# Interface mutations in a minibinder against a Micrococcales flavodoxin

The starting design was a helical minibinder of 72 residues that lay with its first and third helices against a flavodoxin from Micrococcales.

Target sequence: MDVAVVYETHYGQTRAVAEAIAEGAREAGAEATVMEVGEATPDVVRSADLIVVGAPTHVLSMSRHWTRGRAHPAEVGTQGDIPDGVREWLATLPAVEGEWHAAAFDTHLPSPLSGGATHGIARGLRRHGFTLVGEPERFTVEEVEGPLRTGERERARAWGEDLARRAAQPQL

Starting binder sequence: SRFSEEEADELDDFAYNLQFIIRYLRDNPDTEENRRLLREAERLRDMIRRGEIDADEALRLIRELIRLIEQQ

A model of the two together, with the target as the first chain:
């Protein structure tokens, strides 16, 4: 089975989680490819049996960070909890029929003010007809530039293994 | 709906993310200010879910809530 792990990252931590998820999927016997949203074309999505989508959260303390998407031309109009790259990429997804599997994750700071991106990612995936495999997952980064909290890489690998096994199970 | 799909999505995300703040305030009830902020956060989430405010007003109120939490 083919797994595509698609992510956006600003400081490398979401990529590190995406790589660990792919490692876990490969341990379950999947062919797993990791790609940034700019590399994930509609053809890649159509060829995958499972797509796993991840983004960092951008809900920050202090009000000026709520307008950060307006400070970058590609991010103009960004609001809420998911970065513009993932949000725009989700809008490009094909509308699918039948059993198309997906999963969502985010990376977030320990602060409750960090919020989450998984809700918006999951909404976008469902809107395009994907069926989510299990609950969205969240991974903690200690600071904006890292590191991942101790144990989170191992949790990401275990989650990737579980996702690949669940997506391979026949529907009863 | 009185909101565009994009605005409805923003409001949905705001209501969802307010749950993290509400959880934090519920877990930290030691001060009267936190108990007051909890009531305000819950009222805001409910107003958003009932469609009583638009995304610009919701964002303004969320920003004020965050500012007050950070002043402690």
């Amino acid at each position: 089975m083919d797994v595509a792990v698609v992510y956006e990252t600003h400081y490398g931590q979401t990529r590190a989680v995406a790589e660990a998820i792919a490692e876990g999927a490969r341990e379950a016997g999947a062919e797993a490819t990791v790609m940034e949203v700019g590399e994930a074309t509609p053809d890649v999505v159509r060829s995958a049996d499972l797509i796993v989508v991840g983004a960092p959260t951008h809900v920050l303390s202090m009000s000026r960070h709520w307008t950060r998407g307006r400070a970058h031309p590609a991010e103009v109009g960004t609001q809420g909890d998911i970065p513009d790259g993932v949000r725009e990429w989700l809008a490009t997804l094909p509308a699918v029929e039948g059993e198309w599997h997906a999963a969502a994750f985010d990376t977030h700071l320990p602060s409750p003010l960090s919020g989450g991106a998984t809700h918006g990612i999951a909404r976008g995936l469902r809107r395009h007809g994907f069926t989510l495999v299990g609950e969205p997952e969240r991974f903690t980064v200690e600071e904006v530039e890292g590191p991942l909290r101790t144990g989170e890489r191992e949790r990401a690998r275990a989650w990737g293994e579980d996702l690949a096994r669940r997506a391979a199970q026949p529907q009863l | 709906s009185r909101f565009s799909e994009e605005e409805a999505d923003e409001l949905d995300d705001f209501a969802y993310n307010l749950q993290f703040i509400i959880r934090y305030l519920r877990d930290n009830p030691d001060t009267e200010e936190n108990r007051r902020l909890l009531r305000e956060a819950e009222r805001l989430r409910d107003m958003i879910r009932r469609g009583e405010i638009d995304a610009d007003e919701a964002l303004r109120l969320i920003r004020e809530l965050i500012r007050l939490i950070e002043q402690q």

On binder helix 1, Glu5, Asp9, Asp12 and Asp13 formed an acidic strip facing target Arg123 and Arg127. Further along, Asn17, Phe20, Ile21 and Tyr24 covered the target segment from Pro112 to Gly116. Helix 3 rested on target Trp66 and Leu113. All structures and effects reported here were predicted by computation and, although plausible, remain unverified.

## The acidic strip and neighbouring packing contacts

Asp13Lys was predicted to be severely damaging. Binder Asp13 had formed a salt bridge with target Arg123, despite lying near target Asp81, and with lysine the binder could not be placed reliably. The charge reversal probably turned attraction to the arginine into repulsion.

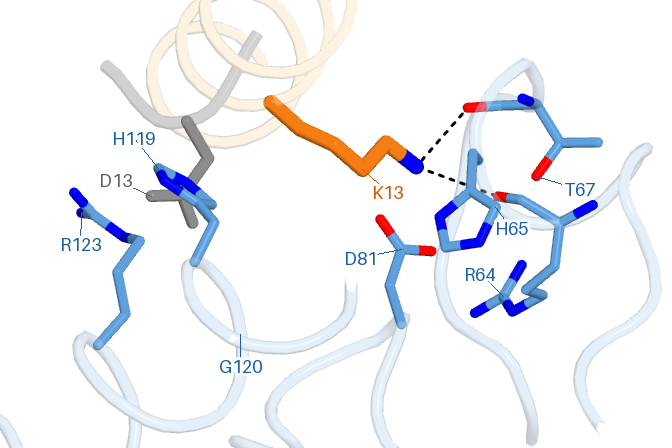
Asp13Lys, with the old side chain in gray, the new one in orange and target residues, including Asp81, His119 and Arg123, in blue. Here and below, any dashes link polar atoms that lie close in one sampled model; the text counts only contacts that most of the models share.

Asp12Thr/Asp13Glu/Phe20Lys/Arg63Lys was expected to reduce affinity sharply, and no dependable complex emerged. Losing the charge of binder Asp12 beside target Arg123, or putting lysine against target Pro112, may have contributed, but neither change was isolated.

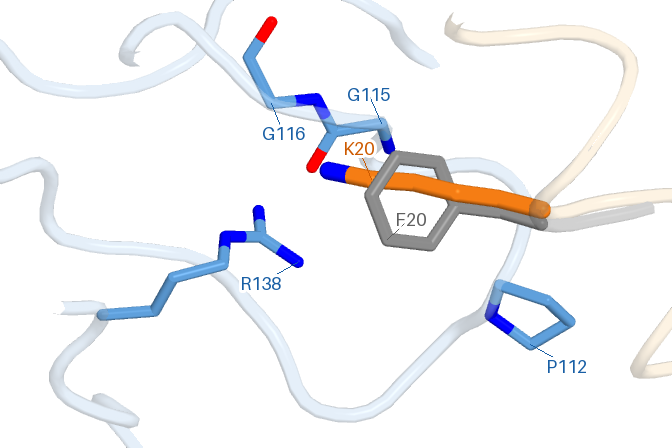
Phe20Lys, laid onto the earlier design's pose, with target Pro112, Gly115, Gly116 and Arg138.

Phe20Leu alone was predicted to be tolerated, without a gain. Leucine kept the contact with target Gly115 but gave up Pro112 and Arg138, and as the binder shifted, its Glu5 stopped packing against target Arg127. The aromatic ring therefore appeared dispensable.

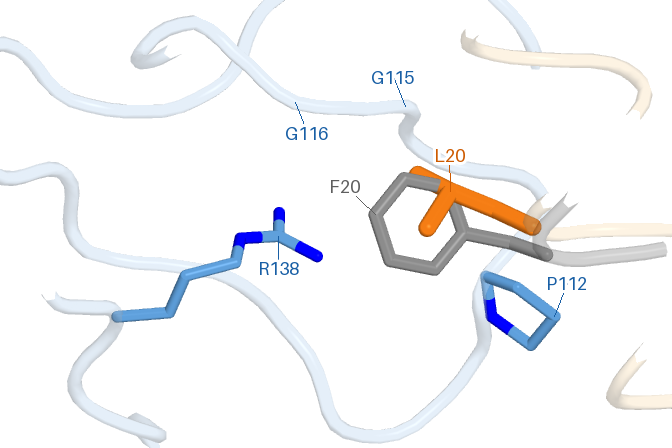
Phe20Leu beside target Pro112, Gly115, Gly116 and Arg138.

For Arg63Gln, the predicted effect was neutral. Arginine had leaned on target Trp66, whereas glutamine found no lasting partner, suggesting that this contact contributed little. The starting design remained the running best.

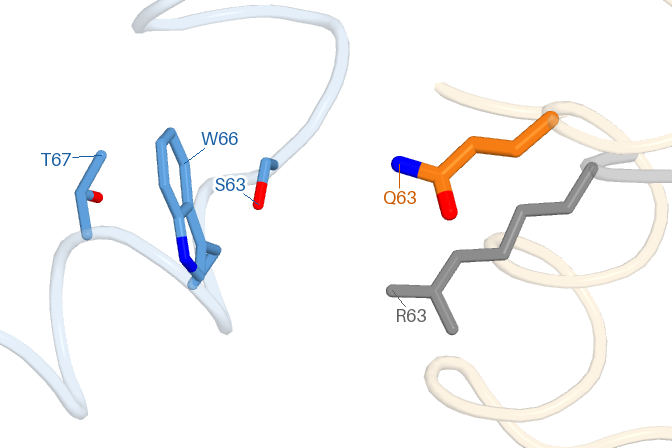
Arg63Gln near target Ser63, Trp66 and Thr67.

## The surfaces around target Arg87 and Leu60

Glu5Gln/Glu6Arg/Glu10Asp/Tyr16His was predicted to improve binding and became the running best. Binder positions 6 and 10, previously unengaged, both reached target Arg87: Asp10 formed a salt bridge, and Arg6 packed against it despite their like charges. Gln5 still touched target Arg127 without the former salt bridge, and His16 took over tyrosine's contact with target His119. The new ion pair may have outweighed Asp10's closeness to target Asp81, but the binder also moved, and no single mutation could be credited.

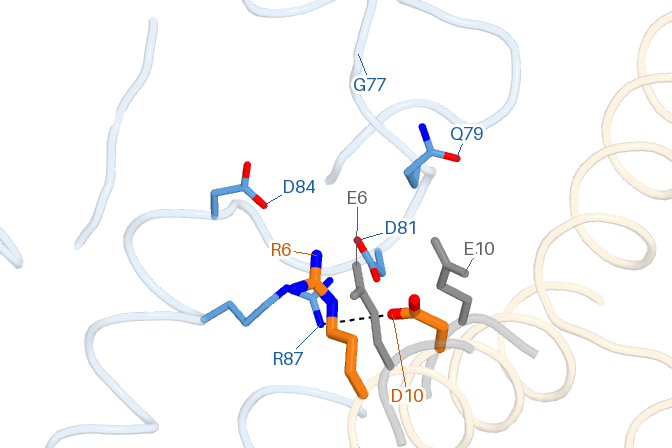
Glu10Asp and Glu6Arg with target Gln79, Asp81, Asp84 and Arg87.

On this background, Asn17Leu/Phe20Leu/Ile62Tyr/Ile69Val had a negative predicted effect. Leu17 could not reproduce asparagine's hydrogen bond to the backbone of target Gly116, while Leu20 and Val69 only grazed surfaces that their predecessors had covered. Closer packing of Tyr62 against target Leu60 apparently did not compensate.

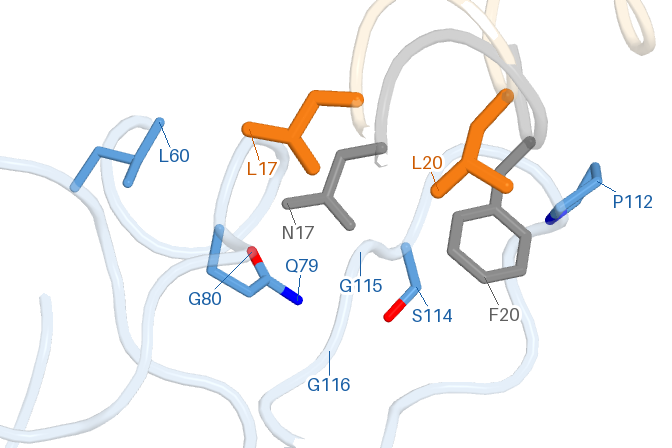
Asn17Leu and Phe20Leu with target Leu60, Gln79, Pro112, Gly115 and Gly116.

Ile66Val was expected to enhance affinity and was carried forward into the running best. Isoleucine had contacted target Leu60, whereas the smaller valine nestled among target Leu60, Ser61 and Leu113. Binder Glu70 gained a hydrogen bond to target Ser61 and Phe20 reached target Gly116, although Ile69 left target Leu113. Trimming the side chain probably let helix 3 settle more snugly.

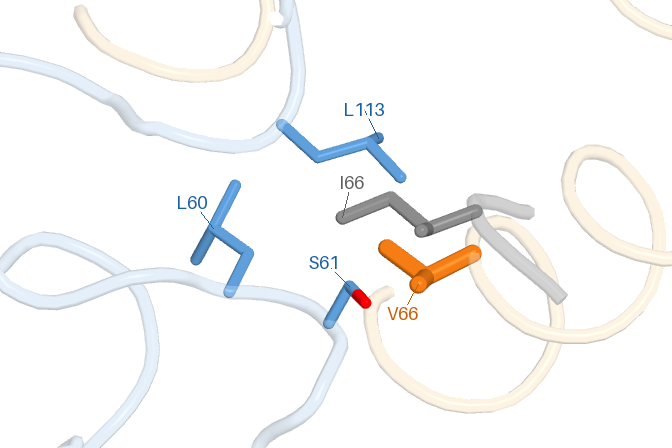
Ile66Val with target Leu60, Ser61 and Leu113.

## The face of helix 1 and the flank of helix 3

Asp10Tyr/Asp13Glu/Ile21Phe/Tyr24Glu was predicted to impair binding greatly and gave no trustworthy bound arrangement. It removed the acid paired with target Arg87, lengthened the one paired with target Arg123, added bulk at target Leu113 and put a charge where tyrosine had met target Pro112. Any of these could have been responsible.

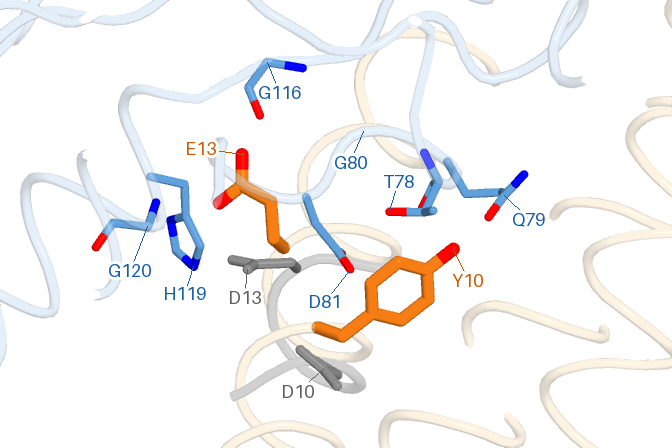
Asp13Glu and Asp10Tyr, laid onto the earlier design's pose, with target Gln79, Asp81 and His119.

Arg63Ile was predicted to be damaging. Neither side chain held a stable target contact, so the cause was probably indirect. Binder Ile62 gained target Leu60, while binder Phe20 and Leu59 parted from target Gly116 and Gln79, respectively.

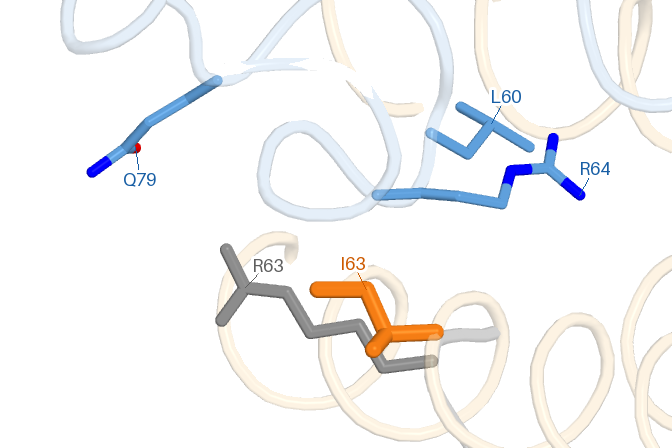
Arg63Ile with target Leu60, Arg64 and Gln79.

With Leu61Arg, affinity was expected to fall. Neither leucine nor arginine engaged the target, and the contacts did not explain the result.

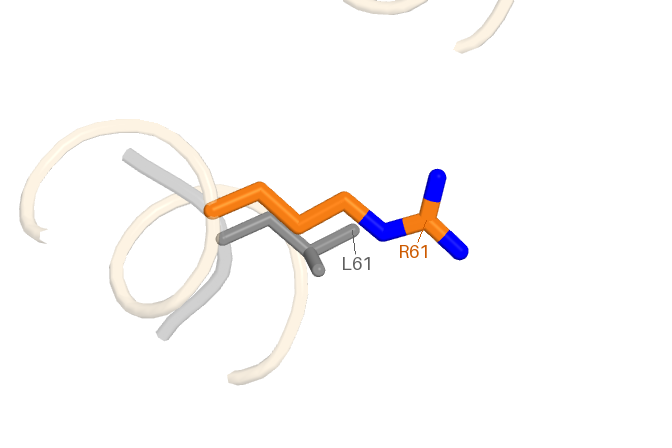
Leu61Arg, with no target residue close enough to be drawn.

## The target loops around Gln79 and Gly115

Phe14Tyr/Phe20Asn/Asp27Glu/Arg45His was predicted to be tolerated but was not kept. Where Phe14 had packed against target Gln79, Tyr14 hydrogen-bonded to its backbone and touched target Gly80, and binder Arg6 gained a salt bridge to target Asp84. Asn20 lost all of phenylalanine's packing, and binder Asn17 released target Gly115 and Gly116. Binder positions 27 and 45 stayed out of contact. The gains and losses seemed to cancel.

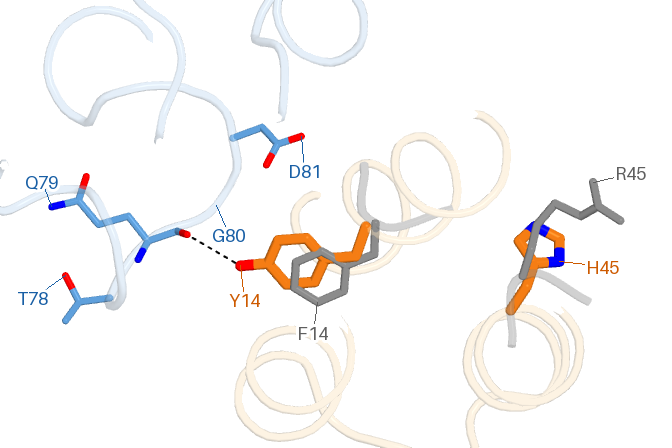
Phe14Tyr and Arg45His, shown with target Thr78, Gln79, Gly80 and Asp81.

The predicted effect of Arg6Ala/Asp9Ile/Asp10Ser/Leu59Phe was strongly negative, and the binder's position became uncertain. Asp9 had paired with target Arg123 and Arg127, and Asp10 with target Arg87. Removing these acids was a plausible cause, although the side chains that had packed against target Arg87 and Gln79 changed too.

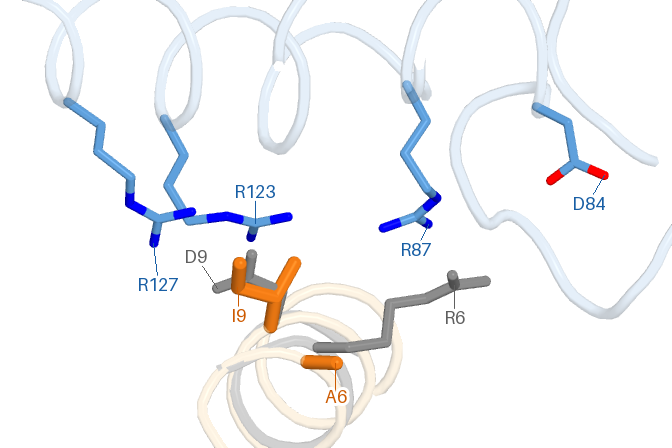
Asp9Ile and Arg6Ala, laid onto the earlier design's pose, with target Asp84, Arg87, Arg123 and Arg127.

Asn17Ser was predicted to impair binding. Serine hydrogen-bonded to target Asp81 in place of the Gly116 backbone, and both it and binder Phe20 lost touch with target Gly115 and Gly116. Glycine leaves the backbone accessible, and asparagine probably had the reach and polarity to exploit this, whereas serine was shorter and the earlier leucine nonpolar.

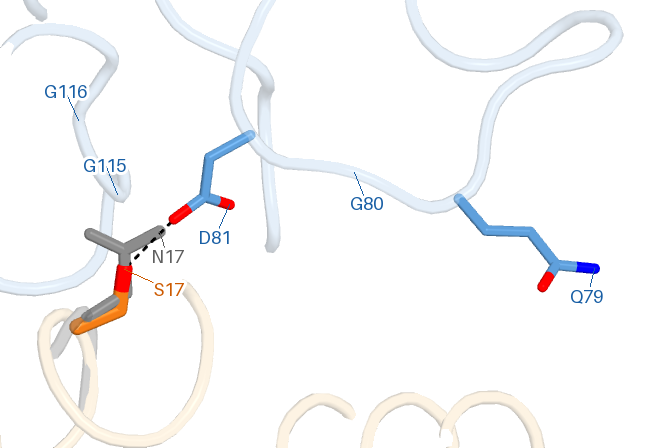
Asn17Ser with target Gln79, Asp81, Gly115 and Gly116.

Gln5Asn/Phe14Leu/Phe20Trp/Leu59Phe was expected to reduce affinity substantially. Asn5 lost target Arg127, Leu14 only brushed target Gln79, and Trp20 kept phenylalanine's partners except target Pro112. Position 59 switched from target Gln79 to Leu60 and Trp66. The binder shifted and its Glu70 lost the hydrogen bond to target Ser61; new contacts elsewhere apparently did not make up the difference.

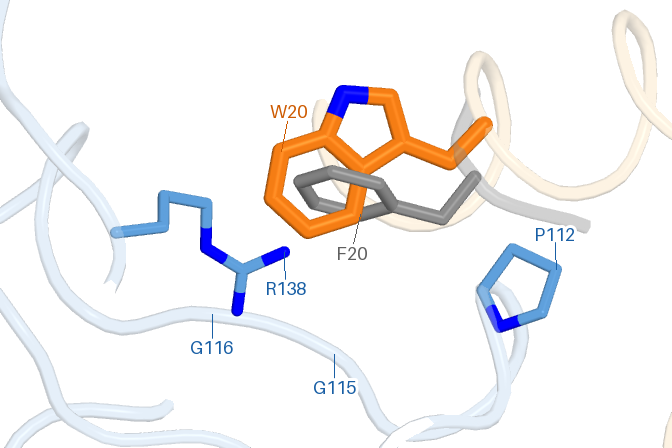
Phe20Trp with target Pro112, Gly115, Gly116 and Arg138.

Ile62Lys had a negative predicted effect. Lysine formed a salt bridge with target Asp81 from a previously unengaged position, but the binder moved, separating its Gln5, Leu59 and Val66 from target Arg127, Gln79 and Ser61, respectively. The lost packing may have cost more than the ion pair returned.

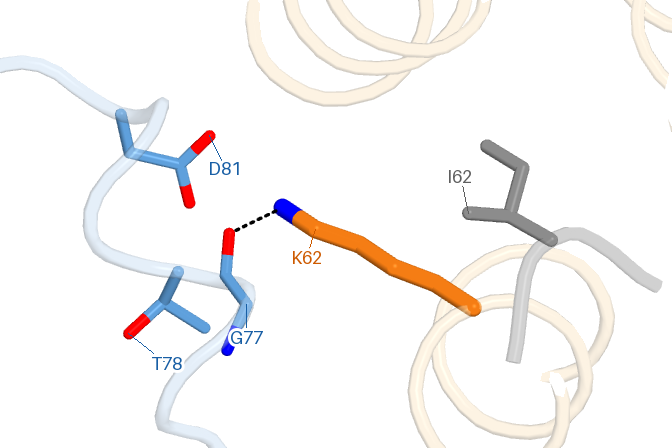
Ile62Lys with target Gly77, Thr78 and Asp81.

## The interface as a whole

The best design overall carried Glu5Gln/Glu6Arg/Glu10Asp/Tyr16His/Ile66Val. Together these mutations were predicted to be highly advantageous relative to the start, and the interface was modelled with confidence.

Final binder sequence: SRFSQREADDLDDFAHNLQFIIRYLRDNPDTEENRRLLREAERLRDMIRRGEIDADEALRLIRELVRLIEQQ

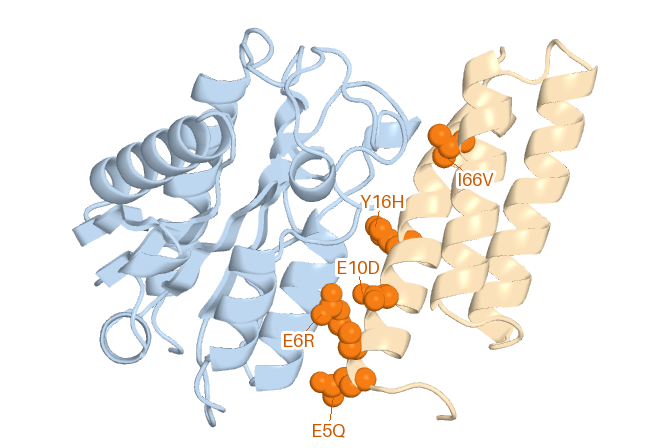
The final complex, with the target in pale blue, the binder in pale orange and side chains that differ from the start as orange spheres.

The predictions favored an acidic face on binder helix 1, with aspartates at 9, 10, 12 and 13 meeting target Arg87, Arg123 and Arg127, although only position 13 was mutated alone. They also favored asparagine at 17 against the backbone of target Gly116, and a compact hydrophobic valine at 66 among target Leu60, Ser61 and Leu113. Binder Ile21 and Tyr24 supplied packing at target Leu113 and Pro112 but were not tested individually. Position 20 was more permissive, accepting leucine in the starting design.

The predictions disfavored a positive charge at binder positions 13, 61 or 62, serine at 17, isoleucine at 63, and combinations that removed the interface aspartates. They also argued against adding a salt bridge at the expense of existing packing.